# A nanobody against a DUF4406 protein

The target is a DUF4406 domain-containing protein, or possibly one domain of it, from an unclassified Caudoviricetes phage.

Target sequence: MIIYLAGKITGNPEYRKQFAAAKAELEAEGHIVLNPAELPEGMSPAAYMRICFAMIDTADELRVIRGWERSSGATLEVPYCIYIGKPVRNVYGQRVGVGVE

Starting nanobody: QVQLQESGGGLVQPGGSLRLSCAASGSLSGLYVMGWYRQTPGNQRELVATISRTGFRHYADSLKGRFTISRENAENTVYLQMNSLKPEDTAIYYCKYNSLGRDFNIHEYWGQGTQVTVSS

In silico complex, binder last:
Amino acid sequence: MIIYLAGKITGNPEYRKQFAAAKAELEAEGHIVLNPAELPEGMSPAAYMRICFAMIDTADELRVIRGWERSSGATLEVPYCIYIGKPVRNVYGQRVGVGVE
Amino acid sequence: QVQLQESGGGLVQPGGSLRLSCAASGSLSGLYVMGWYRQTPGNQRELVATISRTGFRHYADSLKGRFTISRENAENTVYLQMNSLKPEDTAIYYCKYNSLGRDFNIHEYWGQGTQVTVSS
């Protein structure tokens, strides 16, 4: 599968380690990983969001990294995926959240 | 511009219940999420619950089953029902609104907070 990783990058000194570990584990399972933590530094927040949403549209599934709930970006990416019918799981493969009422 | 007004906090005994309200004013459009976060002195704000425009809900694992987030569409109001309250739930509870503009800028607004105190 093609998997997009969502999590807190801004203000998270551990983000490189967290995203790299998740990517390595998923690649060992034979997945292709779209990792926003590998994007170049120095772009505007909007530029990152444009690229990240394009990655999400390309991916088969979104996986959240622990602490994603504190990320303004990830907390929008998750409900976007739910709305377009794209699976959202944690790094252990468990589904995230409760469906639409 | 979005403005958030919280209400419903207060003092309650352990095992009691409270219902927090967050009324949003202004134009709510596009992709957005509303939610509740809480903060104790010296700590970061931690997630309690979120609800998206379309009703998708997410809860912090540690609070699962005791708290329920809901929304009243006609009033742009989000509620947090807190049951089986424990002293550890004592905190300032903040409402948050987070949205993505068509230009891909994120817009983030916080309420002023409402104090919840769980003590005998």

The site includes helical stretches at target A46–F53 and W68–I82, plus loop residues R66 and V96–V100. Numbering is sequential along each chain, not by an antibody scheme.

All structures and binding changes here come from computer modelling, not measurement. Each candidate is built on, and compared with, the incumbent, the best design so far. Substitutions are always in the nanobody.

## The CDR loops

Q: What does F56T do in CDR2?

A: Predicted binding is greatly reduced. F56 lies against target V78, I82 and V96–V98, while the threonine candidate cannot be placed reliably. This largely nonpolar patch probably needs a large hydrophobic partner.

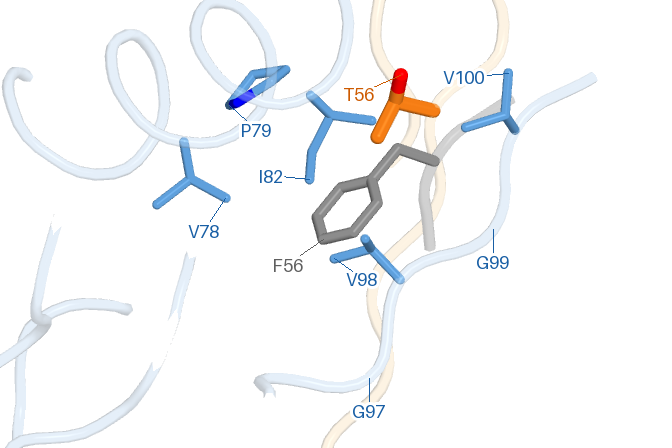
F56T near target V78, I82 and V98, with the old side chain gray, the new one orange and target residues blue. The close-ups each come from a single predicted structure, whose polar contacts are dashed; a bond that most other predictions lack is treated as absent in the text.

Q: How does L100R fare in CDR3?

A: The calculation strongly disfavors it. Leucine rests on target M49 and F53; arginine leaves the binding geometry uncertain. A charge is likely costly against these nonpolar side chains.

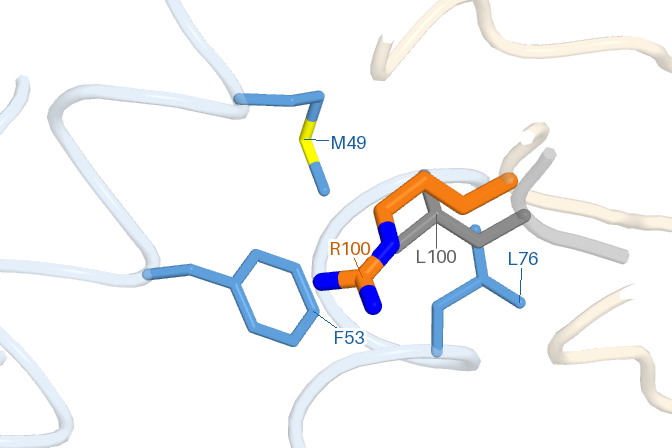
L100R beside target M49, F53 and L76.

Q: What about G55R in CDR2?

A: Predicted binding is essentially unchanged. Glycine only grazes the target loop, whereas arginine reaches target V100. Nanobody S52 loses contact with target P79, perhaps offsetting that gain.

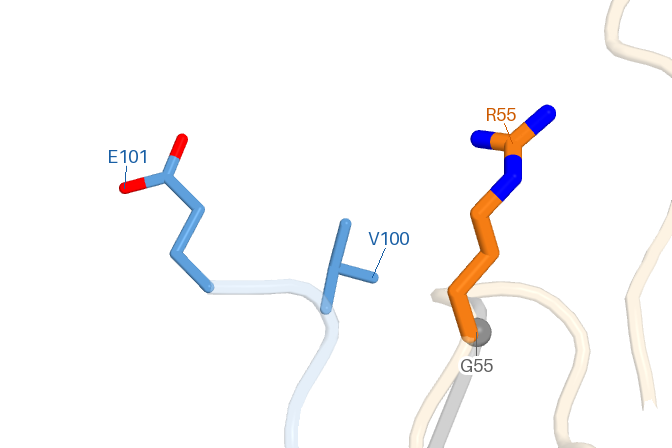
G55R near target V100 and E101.

Q: What follows from L31S/T54A/F56R, across CDR1 and CDR2?

A: Predicted binding is sharply reduced, and no dependable complex emerges. In the incumbent, L31 covers target F53, L76 and Y80, T54 meets target Y83, and F56 occupies its nonpolar patch. Lost hydrophobic packing is a plausible cause, though no substitution can be singled out.

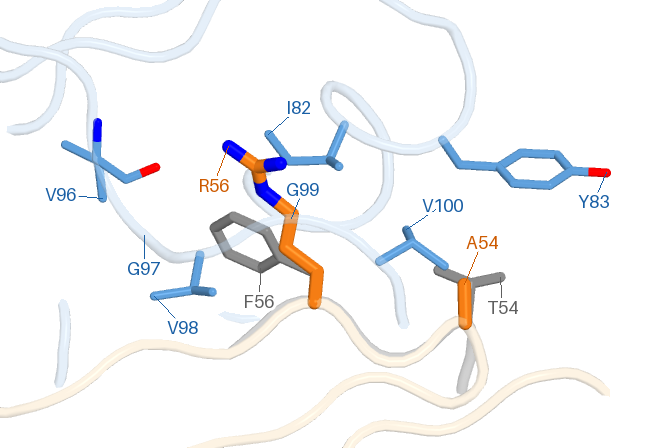
F56R and T54A near target I82, Y83 and V98, with the candidate laid onto the earlier design's pose.

## CDR3 and the edges of the site

Q: How does I106Q compare in CDR3?

A: It is disfavored by the calculation. Isoleucine touches target M49, S72 and L76. Glutamine keeps the latter two and hydrogen-bonds to the S72 backbone, but gives up M49. Nonpolar coverage seems worth more here than the new bond.

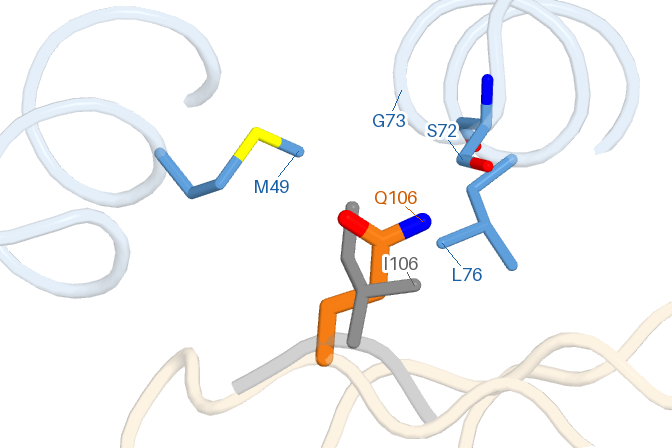
I106Q among target M49, S72 and L76.

Q: What happens with F104Q in CDR3?

A: Predicted binding is heavily reduced. The ring spans target A46, M49, R50 and F53, and the glutamine candidate has no trustworthy placement. A flexible amide presumably cannot replace that broad, flat surface.

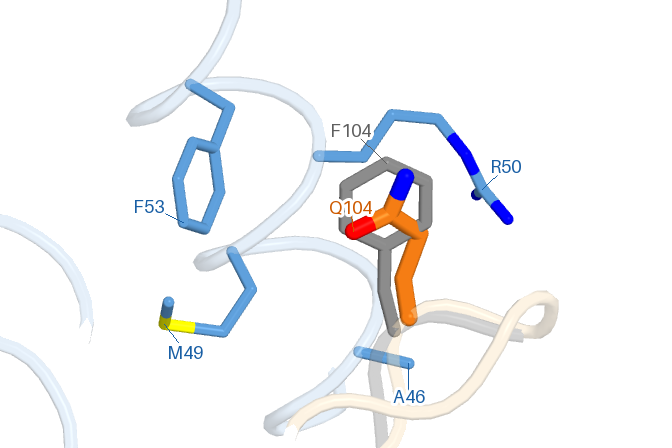
F104Q against target A46, M49, R50 and F53.

Q: And R57A in CDR2?

A: Predicted binding is reduced. Alanine keeps the backbone-to-backbone hydrogen bond with target V98 but loses arginine's packing and salt bridge with target E101. The side chain appears to contribute too.

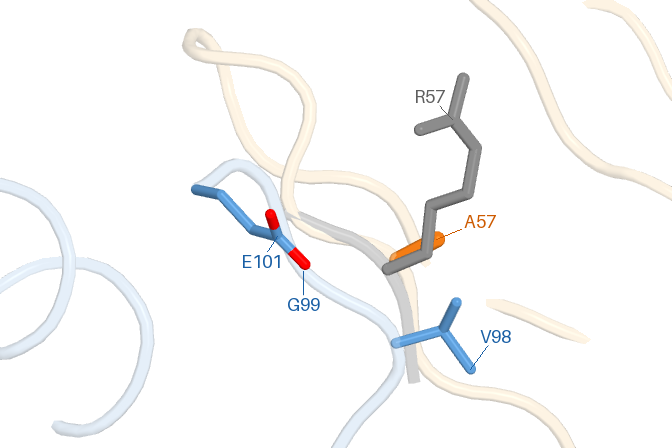
R57A beside target V98 and E101.

Q: What does D103N do in CDR3?

A: The calculation is indifferent to it. Both residues only brush target A46 and R50, so the negative charge apparently matters little.

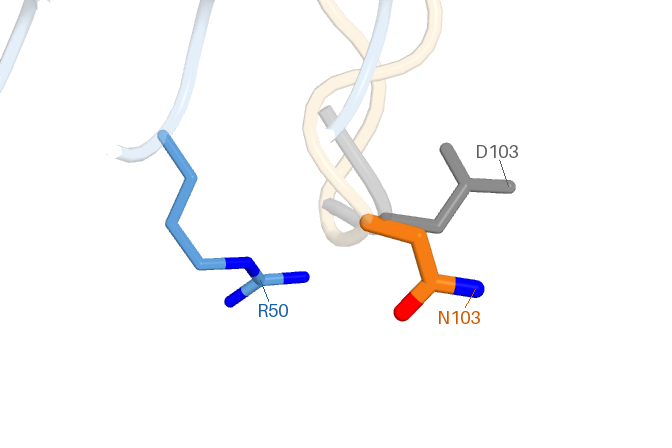
D103N near target R50.

Q: How does Y32W/K96T/F104A fare, across CDR1 and CDR3?

A: It is strongly disfavored by the calculation, and its position on the target is unresolved. Nanobody Y32 and K96 only skim target L76 and S72, respectively, while F104 is well engaged. Losing that ring is the natural suspect, given F104Q, but the substitutions are not separated.

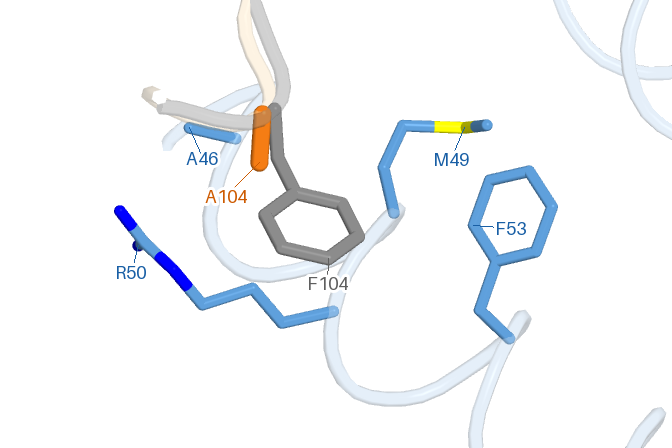
F104A facing target A46, M49, R50 and F53.

## CDR2 and the central helices

Q: What is the effect of G55H?

A: Predicted binding is reduced. Like glycine, histidine only grazes target V98 and G99. It costs the contact between nanobody S52 and target P79, as arginine does, but without arginine's packing on target V100, which may explain the difference.

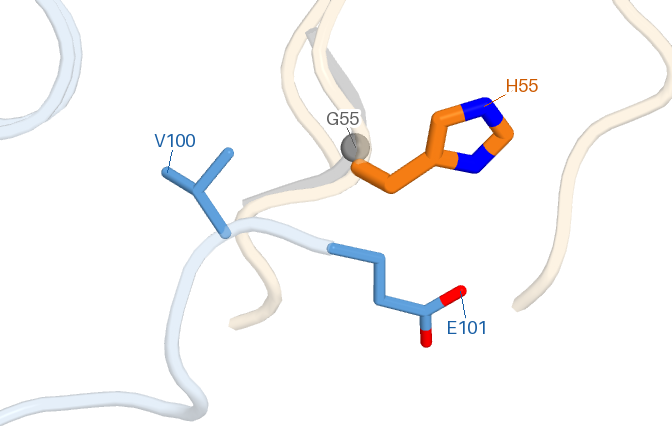
G55H near target V100 and E101.

Q: What does H58W do?

A: Predicted binding is improved, and this candidate becomes the incumbent. Histidine lies against target W68 and E69, hydrogen-bonding to the latter. Tryptophan drops that bond but extends the packing to target T75 and P79, and nanobody L31 and V33 also reach P79. The wider coverage seems to outweigh further losses: nanobody Y37's hydrogen bond to the target E69 backbone and T54's contact with target Y83.

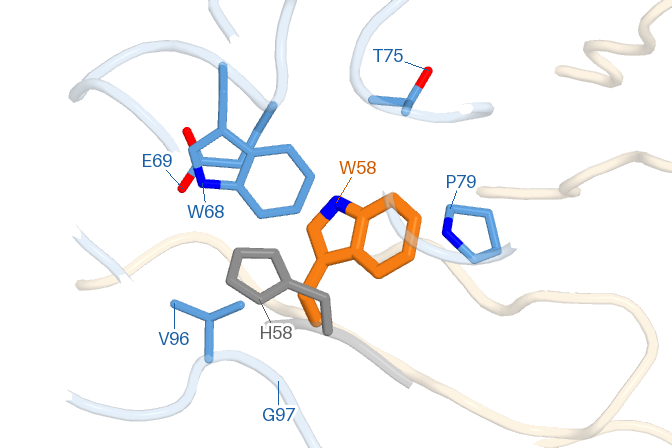
H58W among target W68, E69, T75 and P79.

Q: How does T54D compare?

A: Predicted binding is about unchanged. Threonine now scarcely meets target Y83 and V100, while aspartate settles against V100. This peripheral position appears to tolerate a charge without profiting from it.

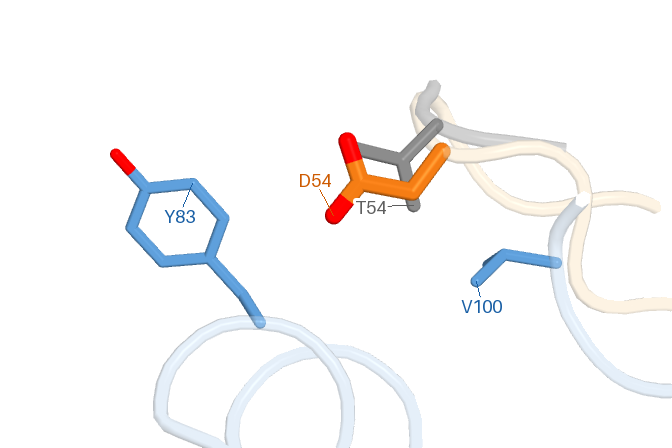
T54D near target Y83 and V100.

## CDR3 and the helical face

Q: What does L100R do with W58 in place?

A: Predicted binding is again greatly reduced. Arginine retains leucine's contact with target F53 but loses M49, and nanobody L31 leaves target P79. Both backgrounds suggest that this spot suits a hydrophobic side chain.

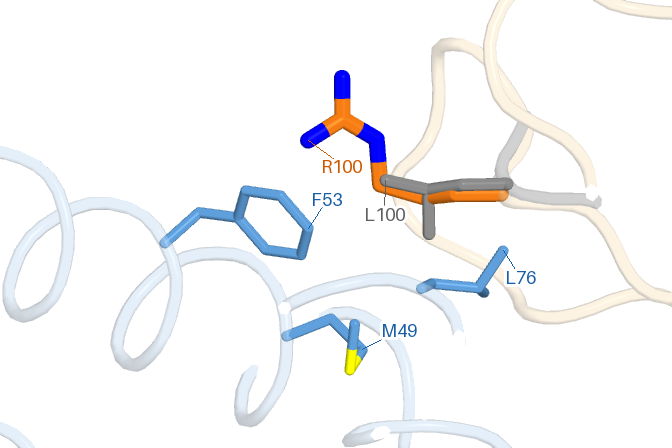
L100R near target M49, F53 and L76.

Q: What about S99G?

A: The calculation favors it, so it is carried forward. Neither residue does more than brush target L76, but neighboring nanobody L100 now packs there, while W58 loses target P79. Glycine's backbone freedom may let the loop settle more closely.

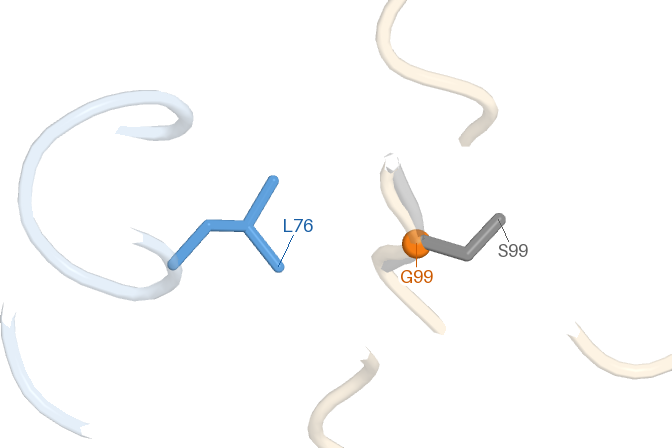
S99G near target L76.

Q: What follows from S52A/N98I/F104Y, across CDR2 and CDR3?

A: Predicted binding is improved, and all three enter the incumbent. Alanine packs against target P79, which serine by now hardly reaches. Isoleucine gives up asparagine's hydrogen bonds to target T75 and the S72 backbone, lying instead against S72 and L76. Tyrosine keeps phenylalanine's partners. Added nonpolar packing may be responsible, but this candidate cannot apportion the credit.

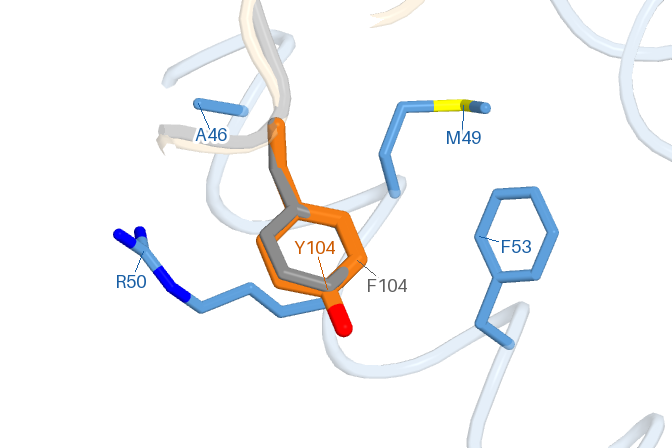
F104Y against target A46, M49, R50 and F53.

Q: How does R57I/I98L/Y104F fare in the same loops?

A: It is disfavored by the calculation. Each position keeps its partners, including the backbone bond between nanobody residue 57 and target V98. Elsewhere, nanobody E108 loses its hydrogen bond to target S72. Beyond that, the contacts offer little explanation.

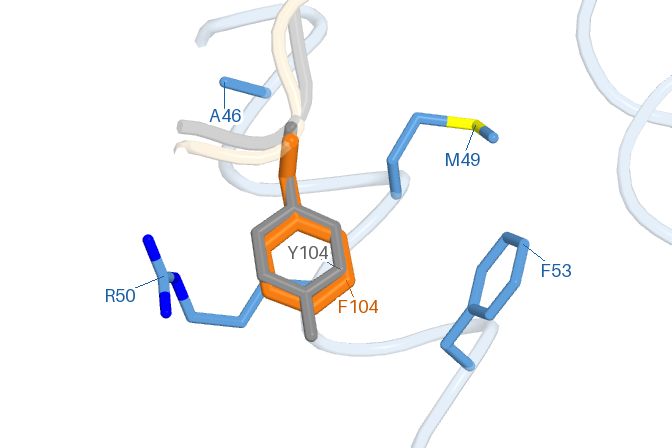
Y104F beside target A46, M49, R50 and F53.

Q: And Y104F alone?

A: Predicted binding is effectively unchanged, and Y104 stays. Either ring covers target A46, M49, R50 and F53, so the hydroxyl seems dispensable. The preceding loss therefore probably involves R57I, I98L or both, and the earlier gain S52A, N98I or both.

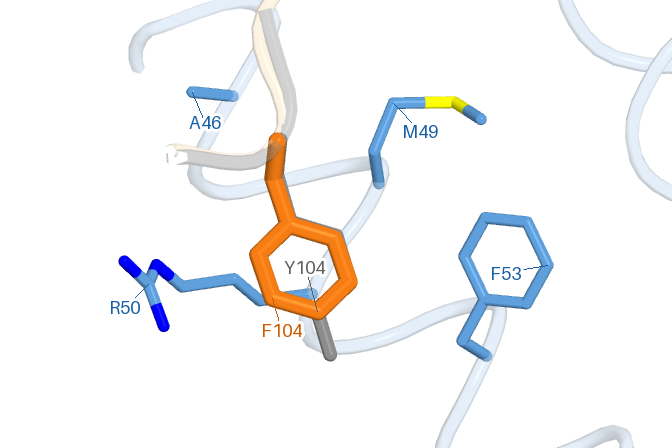
Y104F with target A46, M49, R50 and F53.

## The CDR2 backbone and CDR1

Q: What does R57P do?

A: Predicted binding is reduced. Arginine, which in this incumbent both packs against target V98 and bonds to its backbone, gives way to a residue with no lasting target contact. Nanobody F56 also loses target V78. Proline lacks a backbone NH and constrains the chain, which likely disrupts the pairing.

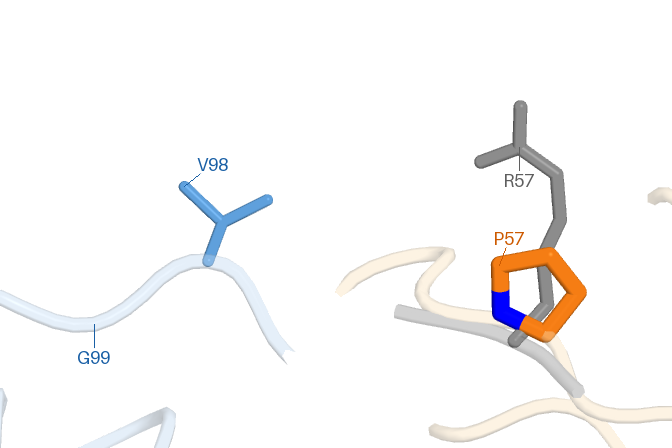
R57P beside target V98 and G99.

Q: How does L31G compare?

A: The calculation disfavors it. Leucine spans target F53, L76, P79 and Y80; glycine merely grazes L76. Nanobody V33 loses target P79, although W58 regains it. Removing the side chain probably leaves this hydrophobic surface poorly covered.

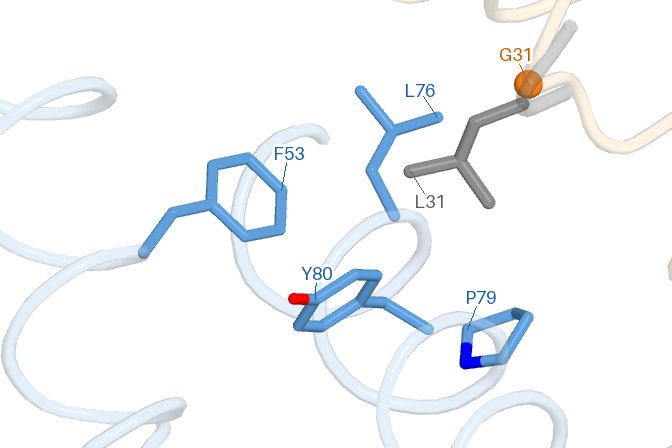
L31G facing target F53, L76, P79 and Y80.

## The whole interface

The best design overall carries S52A/H58W/N98I/S99G/F104Y. Its predicted binding is greatly improved over the start, and its interface is modelled with confidence.

Final nanobody: QVQLQESGGGLVQPGGSLRLSCAASGSLSGLYVMGWYRQTPGNQRELVATIARTGFRWYADSLKGRFTISRENAENTVYLQMNSLKPEDTAIYYCKYIGLGRDYNIHEYWGQGTQVTVSS

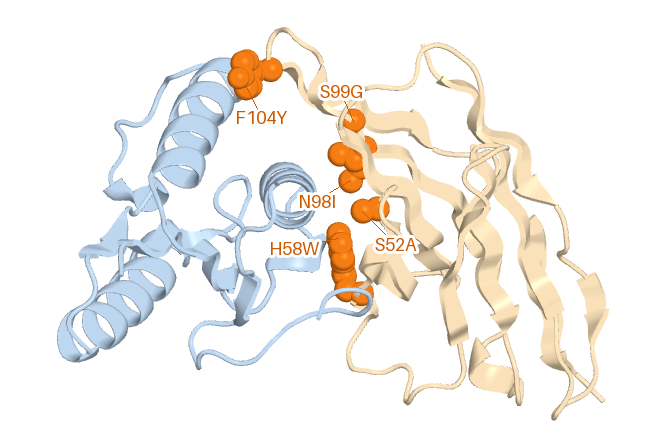
The final complex, with the target pale blue, the nanobody pale orange and side chains that differ from the start as orange spheres.

The predictions favor broad hydrophobic coverage of this target. Aromatic nanobody residues carry much of it: F56 against target V78, I82 and the V98 loop; W58 against target W68, E69 and T75; and tyrosine or phenylalanine at 104 across target A46, M49, R50 and F53. Aliphatic nanobody residues L31, L100 and I106 cover the surface around target M49, F53 and L76.

The calculation also favors nanobody G99, probably for its flexibility, and R57, with its backbone paired to target V98. Nanobody A52 and I98 are supported only as part of a combined change. Positions 54 and 103 tolerate the replacements tried, while 55 accepts arginine but not histidine.

The predictions argue against polar or charged replacements at nanobody positions 56, 100, 104 and 106, against removing the side chain at 31, and against alanine or proline at 57. Here, an extra hydrogen bond is not expected to make up for lost nonpolar packing.